A glycine sits in the middle of this site on the anti-sigma factor antagonist from Bacillota. Having no side chain, it leaves a patch of helix backbone exposed, with acidic residues to one side and a threonine and a leucine to the other. The binder is a nanobody, numbered sequentially rather than by an antibody scheme. All structures and binding effects here are computed, not measured.

Target sequence: MKISTRYADGKLCIALQGELDHHSARQAMSGITEAIDGTLPRQVLLDMSKLSFMDSSGIAVILKADRRIKETGGRLFIDCPKSQPLKVLEAAGVDRVVDIICKREVTT

Starting nanobody: QLQLVESGGGLVQAGGSLRLSCTASGSIYFMGWFRQGPGKEREFVAYISYVSGGIYYADSVKGRFTISRDNAKNTLYLQMNSLKSEDTAVYYCAAKSLSNRSKVVWGKGTRVTVSS

Predicted complex (target, then binder):
């Protein structure tokens, strides 16, 4: 699991690469909350375009990130999840709490 | 209980350099620099995590500014090179303590003016 960040104009972009599961969730949660805490952004874009796999541990990570950014008055967006992570997000109802923009429906 | 003391601001010609300092008292989770230009909202410049050692920059300053720390002096530095008129702002040191990670402590600010 790899996390990278960019910041411009009040927007923090956090890109996730690899797999977000039970083995990587703690590291991902720490990295995401650290970036939010350090930059105090008005918007967070969670770029999931290179995330190949996600399970229920990933749902907890996303919801905690959403709660953390809301504490500072900001808003979280999920960007370009691939088919498998998108199915997990939708099954858990995350799309009702966090806006998902740019969906990837190609599975191969 | 966490206190921040900033220094190093001033007037400099475009293309020049300045070094800002911020000394903290207390246990630090994060320290970073923010700035507020004339008529603008305060924006993030750079931070360093004292837990992970991670260093992050805003896109507008990457390659020109360097954040660093001296743990022995509990001091954060911002080396600002290749300064532009757009960098004119009040620069604030900010920190979060290990004991209260939800609360940001701000310095009073130091003014940087970049003349063309």
């Amino acid at each position: 699991m790899k996390i990278s960040t960019r910041y411009a104009d009040g927007k923090l972009c956090i890109a996730l690469q690899g797999e977000l599961d039970h083995h990587s969730a703690r590291q991902a949660m720490s990295g995401i909350t650290e970036a939010i805490d350090g930059t105090l952004p008005r918007q967070v874009l969670l770029d999931m375009s290179k995330l190949s796999f996600m399970d229920s541990s990933g749902i907890a990570v996303i919801l905690k990130a959403d709660r953390r950014i809301k504490e500072t008055g900001g808003r979280l967006f999920i960007d370009c999840p691939k088919s498998q992570p998108l199915k997990v997000l939708e099954a858990a109802g995350v799309d009702r709490v966090v806006d998902i923009i740019c969906k990837r429906e190609v599975t191969t | 209980q966490l206190q921040l003391v900033e220094s190093g601001g001033g007037l400099v010609q475009a293309g020049g350099s300045l070094r800002l300092s911020c000394t903290a008292s207390g246990s630090i989770y994060f320290m970073g620099w923010f700035r507020q230009g004339p008529g603008k909202e305060r924006e993030f410049v750079a931070y360093i995590s004292y837990v992970s050692g991670g260093i992050y920059y805003a896109d507008s300053v990457k390659g020109r500014f360097t954040i660093s720390r001296d743990n022995a002096k509990n001091t954060l530095y911002l080396q600002m090179n290749s300064l532009k008129s757009e960098d004119t702002a009040v620069y604030y040191c900010a920190a979060k303590s290990l004991s209260n990670r939800s609360k940001v402590v701000w310095g009073k600010g130091t003014r940087v003016t970049v003349s063309s």

Each trial edits the parent, the best design so far.

## Trial 1: Ser49Arg

Q: What does Ser49Arg do to the starting nanobody?

A: Predicted affinity falls, so the parent stays. Ser49 hydrogen-bonds to the target's Glu34. Arginine could in principle pair with that acid, but the variant has no reliable pose, perhaps because the long side chain lacks room.

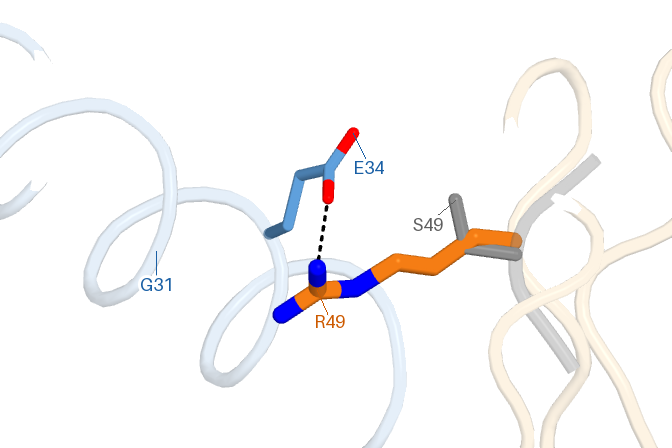
Ser49Arg, with the old side chain in gray, the new one in orange, and target residues Gly31 and Glu34 in blue. Here and below, any dashes link polar atoms that lie close in one sampled model; the text counts only contacts that most of the models share.

## Trial 2: Tyr47Gln

Q: How does Tyr47Gln fare?

A: It brings a predicted loss and is dropped. Tyr47 lies against the target's Gly38 and Thr39, whereas the glutamine variant cannot be placed with confidence. A flexible amide is probably a poorer cover for this patch.

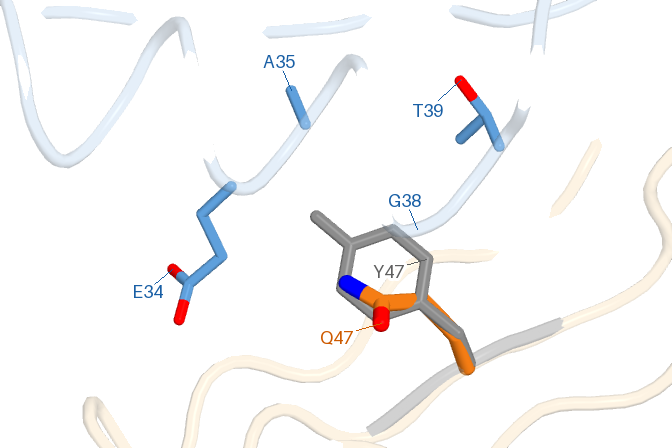
Tyr47Gln beside target residues Glu34, Ala35, Gly38 and Thr39.

## Trial 3: Lys96Arg

Q: Lys96Arg keeps the positive charge; what is its effect?

A: Predicted affinity rises, and the edit joins the parent. Lysine forms a salt bridge with the target's Asp37. Arginine instead rests against Asp37 and hydrogen-bonds to its backbone. The fit of its broad guanidinium group seems to outweigh the nearby like charge of the target's Arg68.

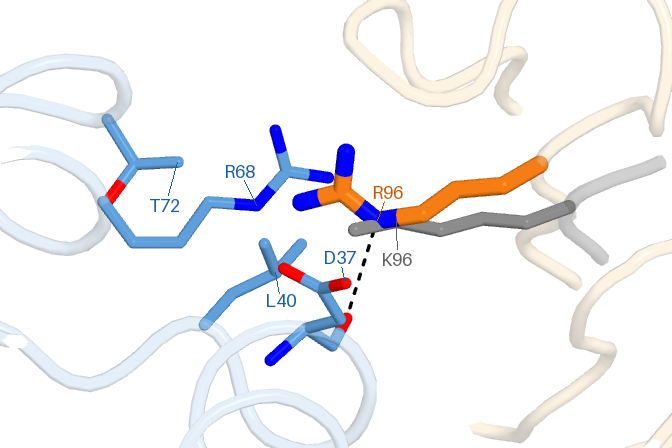
Lys96Arg with target residues Asp37, Leu40, Arg68 and Thr72.

## Trial 4: Ser49Arg

Q: What does Ser49Arg do with Arg96 in place?

A: The predicted loss is large, and serine stays. In this parent Ser49 both touches and hydrogen-bonds to the target's Glu34. Arginine again leaves the pose uncertain, consistent with a tight space.

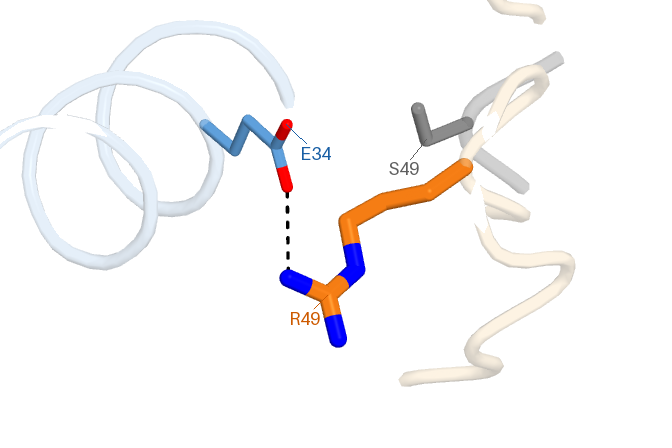
Ser49Arg next to the target's Glu34.

## Trial 5: Tyr47Val

Q: What follows from Tyr47Val?

A: A predicted gain makes this the new parent. Valine keeps contact with the target's Gly38, giving up tyrosine's contact with Thr39 and its hydrogen bond to the Glu34 backbone. Elsewhere, binder Tyr56 settles against Glu34 and Ala35, and binder Asp59 gains a hydrogen bond to the target's Tyr7 backbone, while binder Phe44 leaves Gly38. A compact nonpolar group may let neighbouring residues seat better.

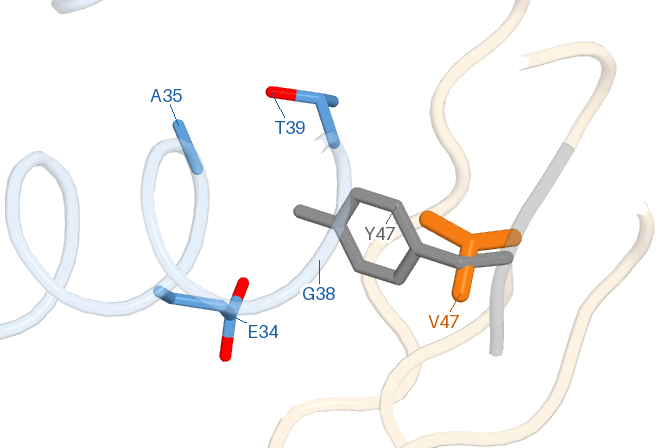
Tyr47Val with target residues Glu34, Ala35, Gly38 and Thr39.

## Trial 6: Ser52Gly

Q: How does the design respond to Ser52Gly?

A: Its predicted affinity falls, so Ser52 remains. Serine hydrogen-bonds to the target's Glu34, which glycine hardly reaches. The missing hydroxyl is the likely cost, and added loop flexibility may contribute.

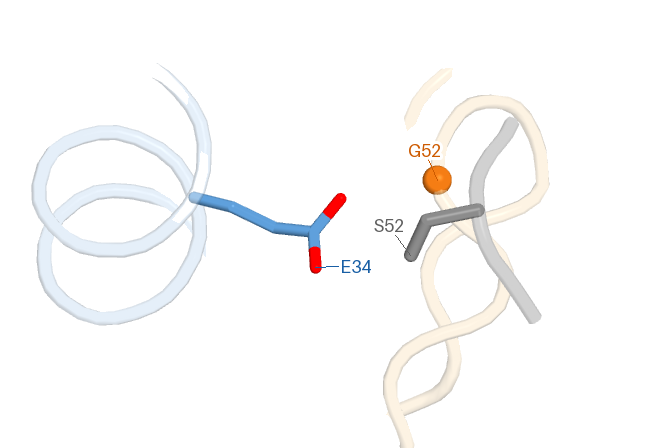
Ser52Gly near the target's Glu34.

## Trial 7: Ser49Asn

Q: Ser49Asn exchanges one polar side chain for another; what results?

A: The result is a predicted loss, and the parent stands. Asparagine only grazes the target's Glu34, losing serine's hydrogen bond. Binder Tyr29 also loses its bond to target Asp37, and binder Tyr56 leaves target Thr5 and Ala35. New contacts with the target's Arg42 and Tyr7 apparently do not compensate. Even this modest increase in size may be too much.

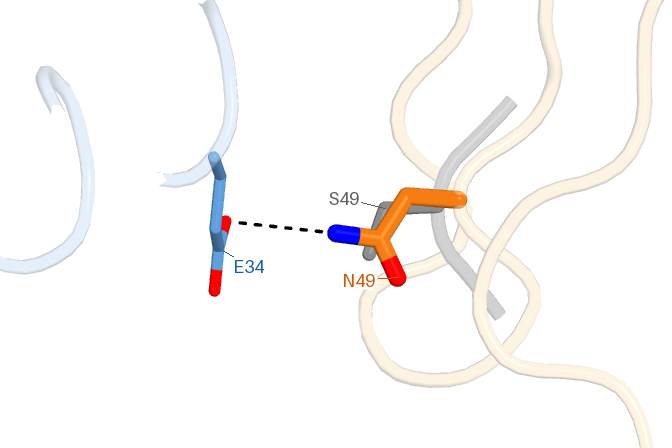
Ser49Asn beside the target's Glu34.

## Trial 8: Val47Lys

Q: What happens with Val47Lys?

A: Predicted affinity falls sharply, and valine is retained. Valine covers the target's Gly38, while lysine yields no dependable pose. Burying a charge against bare helix backbone is probably costly.

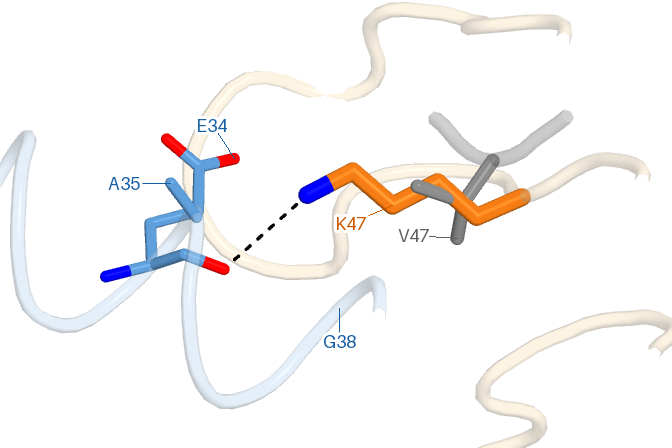
Val47Lys with target residues Glu34, Ala35 and Gly38.

## Trial 9: Arg96Ile

Q: How does Arg96Ile compare with the parent?

A: It gives a large predicted loss and is discarded. Isoleucine scarcely meets the target's Asp37, and its side chain cannot replace arginine's hydrogen bond to the backbone there. Binder Ser49 also loses its close fit against target Glu34. Reach and a hydrogen-bond donor both appear to matter.

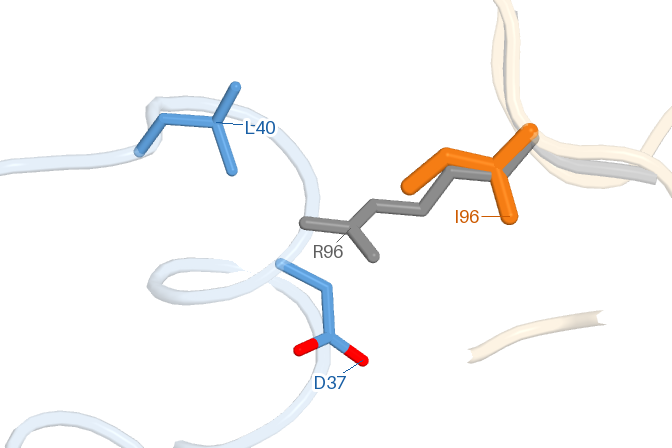
Arg96Ile near target residues Asp37 and Leu40.

## Trial 10: Phe30Asn

Q: What is the effect of Phe30Asn?

A: Predicted affinity falls steeply, leaving the parent unchanged. The phenyl ring spans the target's Glu34, Asp37 and Gly38, whereas asparagine just brushes the last two. Binder Phe44 gains contact with Gly38, but binder Tyr56 and Asp59 lose hydrogen bonds to target Glu34 and Tyr7, respectively. Removing nonpolar cover here may loosen the wider interface.

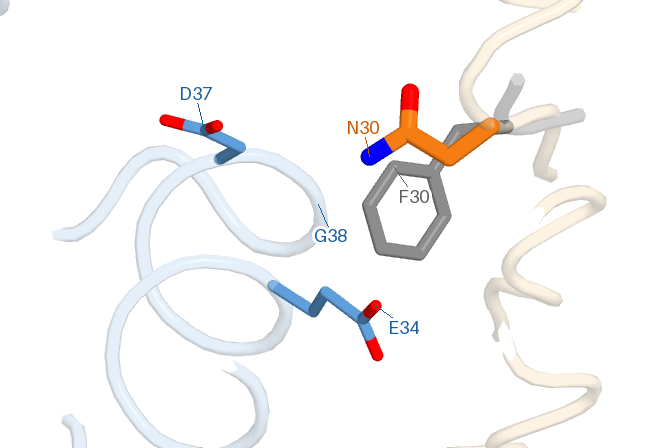
Phe30Asn with target residues Glu34, Asp37 and Gly38.

## Trial 11: Tyr29Lys

Q: Where does Tyr29Lys leave the design?

A: Predicted affinity is about level, and the edit is not adopted. Tyrosine leans on the target's Asp37 and hydrogen-bonds to it; lysine makes little contact despite its complementary charge. New hydrogen bonds from the binder backbone, at Phe44 to target Tyr7 and at Arg101 to target Arg68, may offset this.

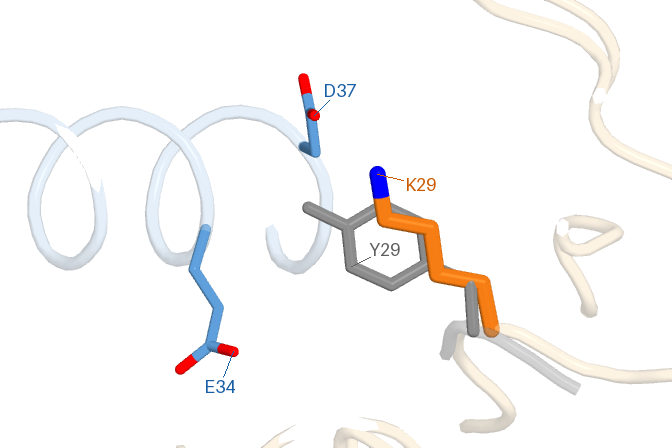
Tyr29Lys beside target residues Glu34 and Asp37.

## Trial 12: Phe30Ser

Q: What does Phe30Ser do?

A: It produces a predicted loss and is set aside. Serine touches the target's Gly38 and hydrogen-bonds to the Asp37 backbone, but the ring's contact with Glu34 is gone and the binder sits differently. A polar bond seems an incomplete substitute for nonpolar packing.

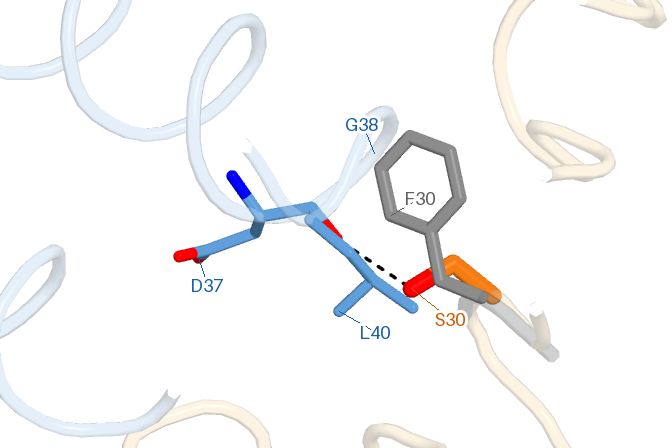
Phe30Ser, with the old binder laid onto the new pose, near target residues Asp37, Gly38 and Leu40.

## Trial 13: Val104Ile

Q: Val104Ile adds one carbon; how does it fare?

A: There is essentially no predicted change, so valine stays. Both side chains rest on the target's Leu40, suggesting that either satisfies this hydrophobic contact.

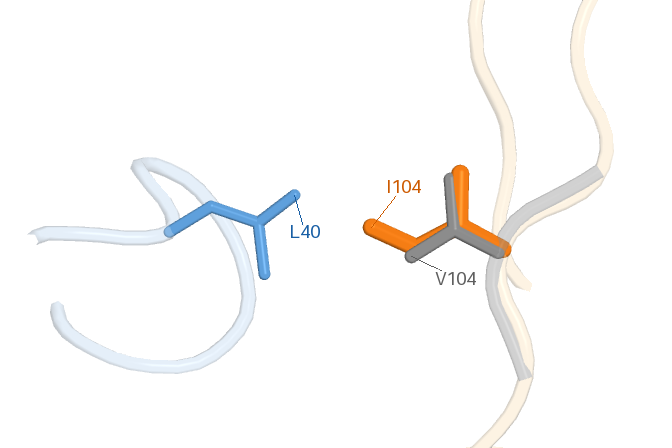
Val104Ile next to the target's Leu40.

## Trial 14: Arg96His

Q: What comes of Arg96His?

A: Predicted affinity falls, and arginine is kept. Histidine preserves the hydrogen bond to the backbone of the target's Asp37 but no longer lies against that residue. The bond alone therefore seems to supply only part of arginine's contribution.

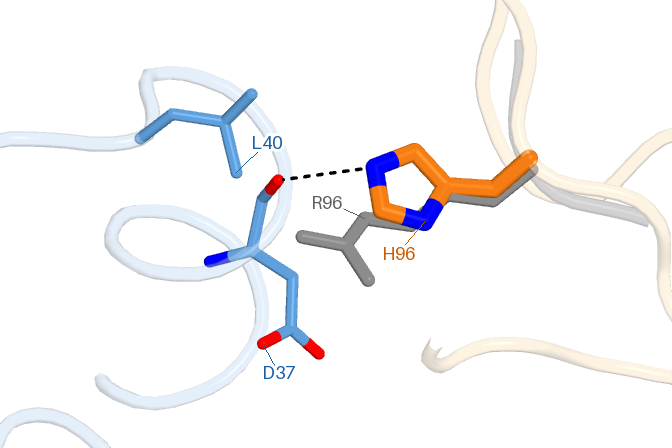
Arg96His with target residues Asp37 and Leu40.

## Trial 15: Phe30Ile

Q: How does the parent respond to Phe30Ile?

A: The edit brings a predicted gain and is carried forward. Isoleucine keeps the contact with the target's Gly38 while shedding those with Glu34 and Asp37. These contacts do not explain the gain, though a branched nonpolar group may fit the glycine patch more comfortably than a ring.

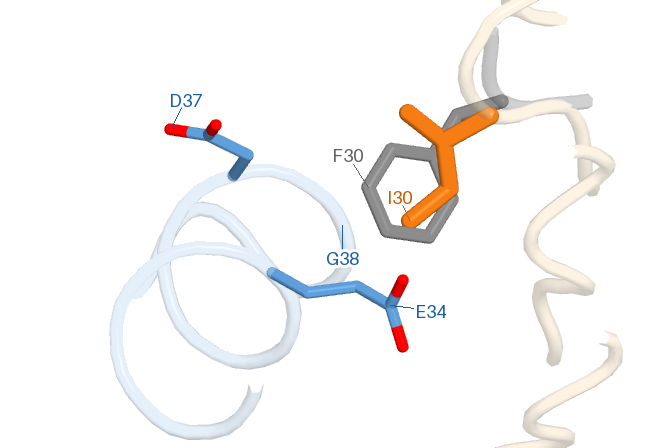
Phe30Ile beside target residues Glu34, Asp37 and Gly38.

## Trial 16: Tyr29Ala

Q: What is the outcome of Tyr29Ala?

A: The predicted loss is large, so tyrosine remains. Tyr29 touches and hydrogen-bonds to the target's Asp37, while the alanine variant has no trustworthy pose. Since lysine is tolerated in an earlier parent without that bond, side-chain size may matter more than the bond itself.

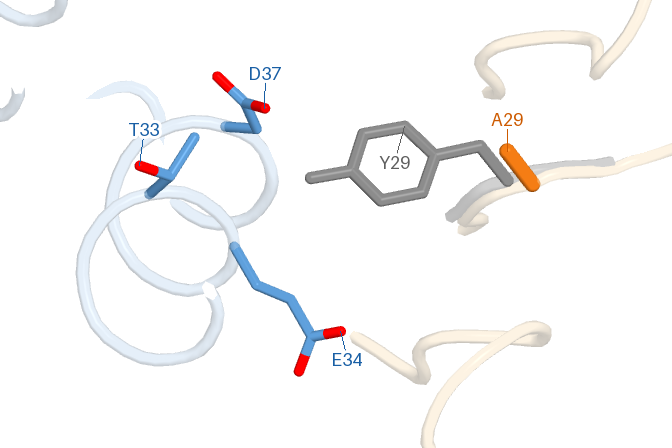
Tyr29Ala, with the variant laid onto the parent's pose, near target residues Thr33, Glu34 and Asp37.

## The resulting design

The best design in the series is Phe30Ile/Tyr47Val/Lys96Arg, with a large predicted gain over the start and a confidently modelled interface.

Final nanobody: QLQLVESGGGLVQAGGSLRLSCTASGSIYIMGWFRQGPGKEREFVAVISYVSGGIYYADSVKGRFTISRDNAKNTLYLQMNSLKSEDTAVYYCAARSLSNRSKVVWGKGTRVTVSS

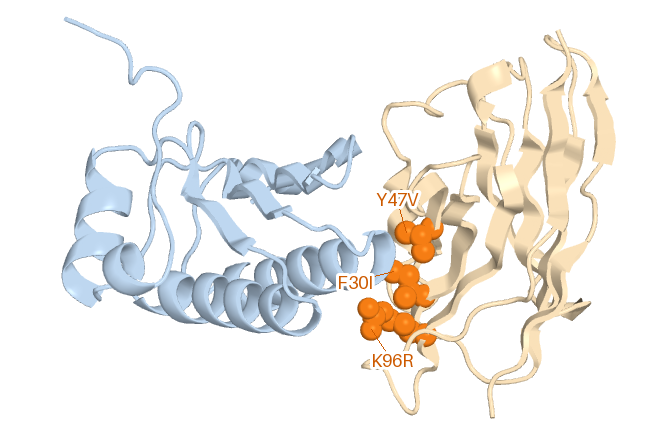
The whole final complex, with the target pale blue, the binder pale orange and the side chains of Phe30Ile/Tyr47Val/Lys96Arg as orange spheres.

## What this target wants

The predictions favor branched nonpolar side chains over the target's Gly38: isoleucine at binder position 30 and valine at 47. The original aromatic rings do less well, and the polar or charged replacements tried each bring a predicted loss.

At the neighbouring acids, the predictions favor fit and hydrogen bonding over simple charge pairing. The target's Glu34 takes hydroxyls from binder Ser49, Ser52 and Tyr56. Its Asp37 is best served by arginine at binder position 96 and a sizeable residue, tyrosine or lysine, at 29.

Around this centre, binder Phe34, Trp106 and either valine or isoleucine at 104 meet the target's Leu40, while binder Phe44 and Asp59 engage its Tyr7. Apart from position 104, these roles, like that of Tyr56, rest on modelled contacts alone.

The predictions argue against enlarging binder Ser49, removing the hydroxyl of Ser52, shortening Arg96, cutting Tyr29 down to alanine, or placing polar groups over the target's glycine patch.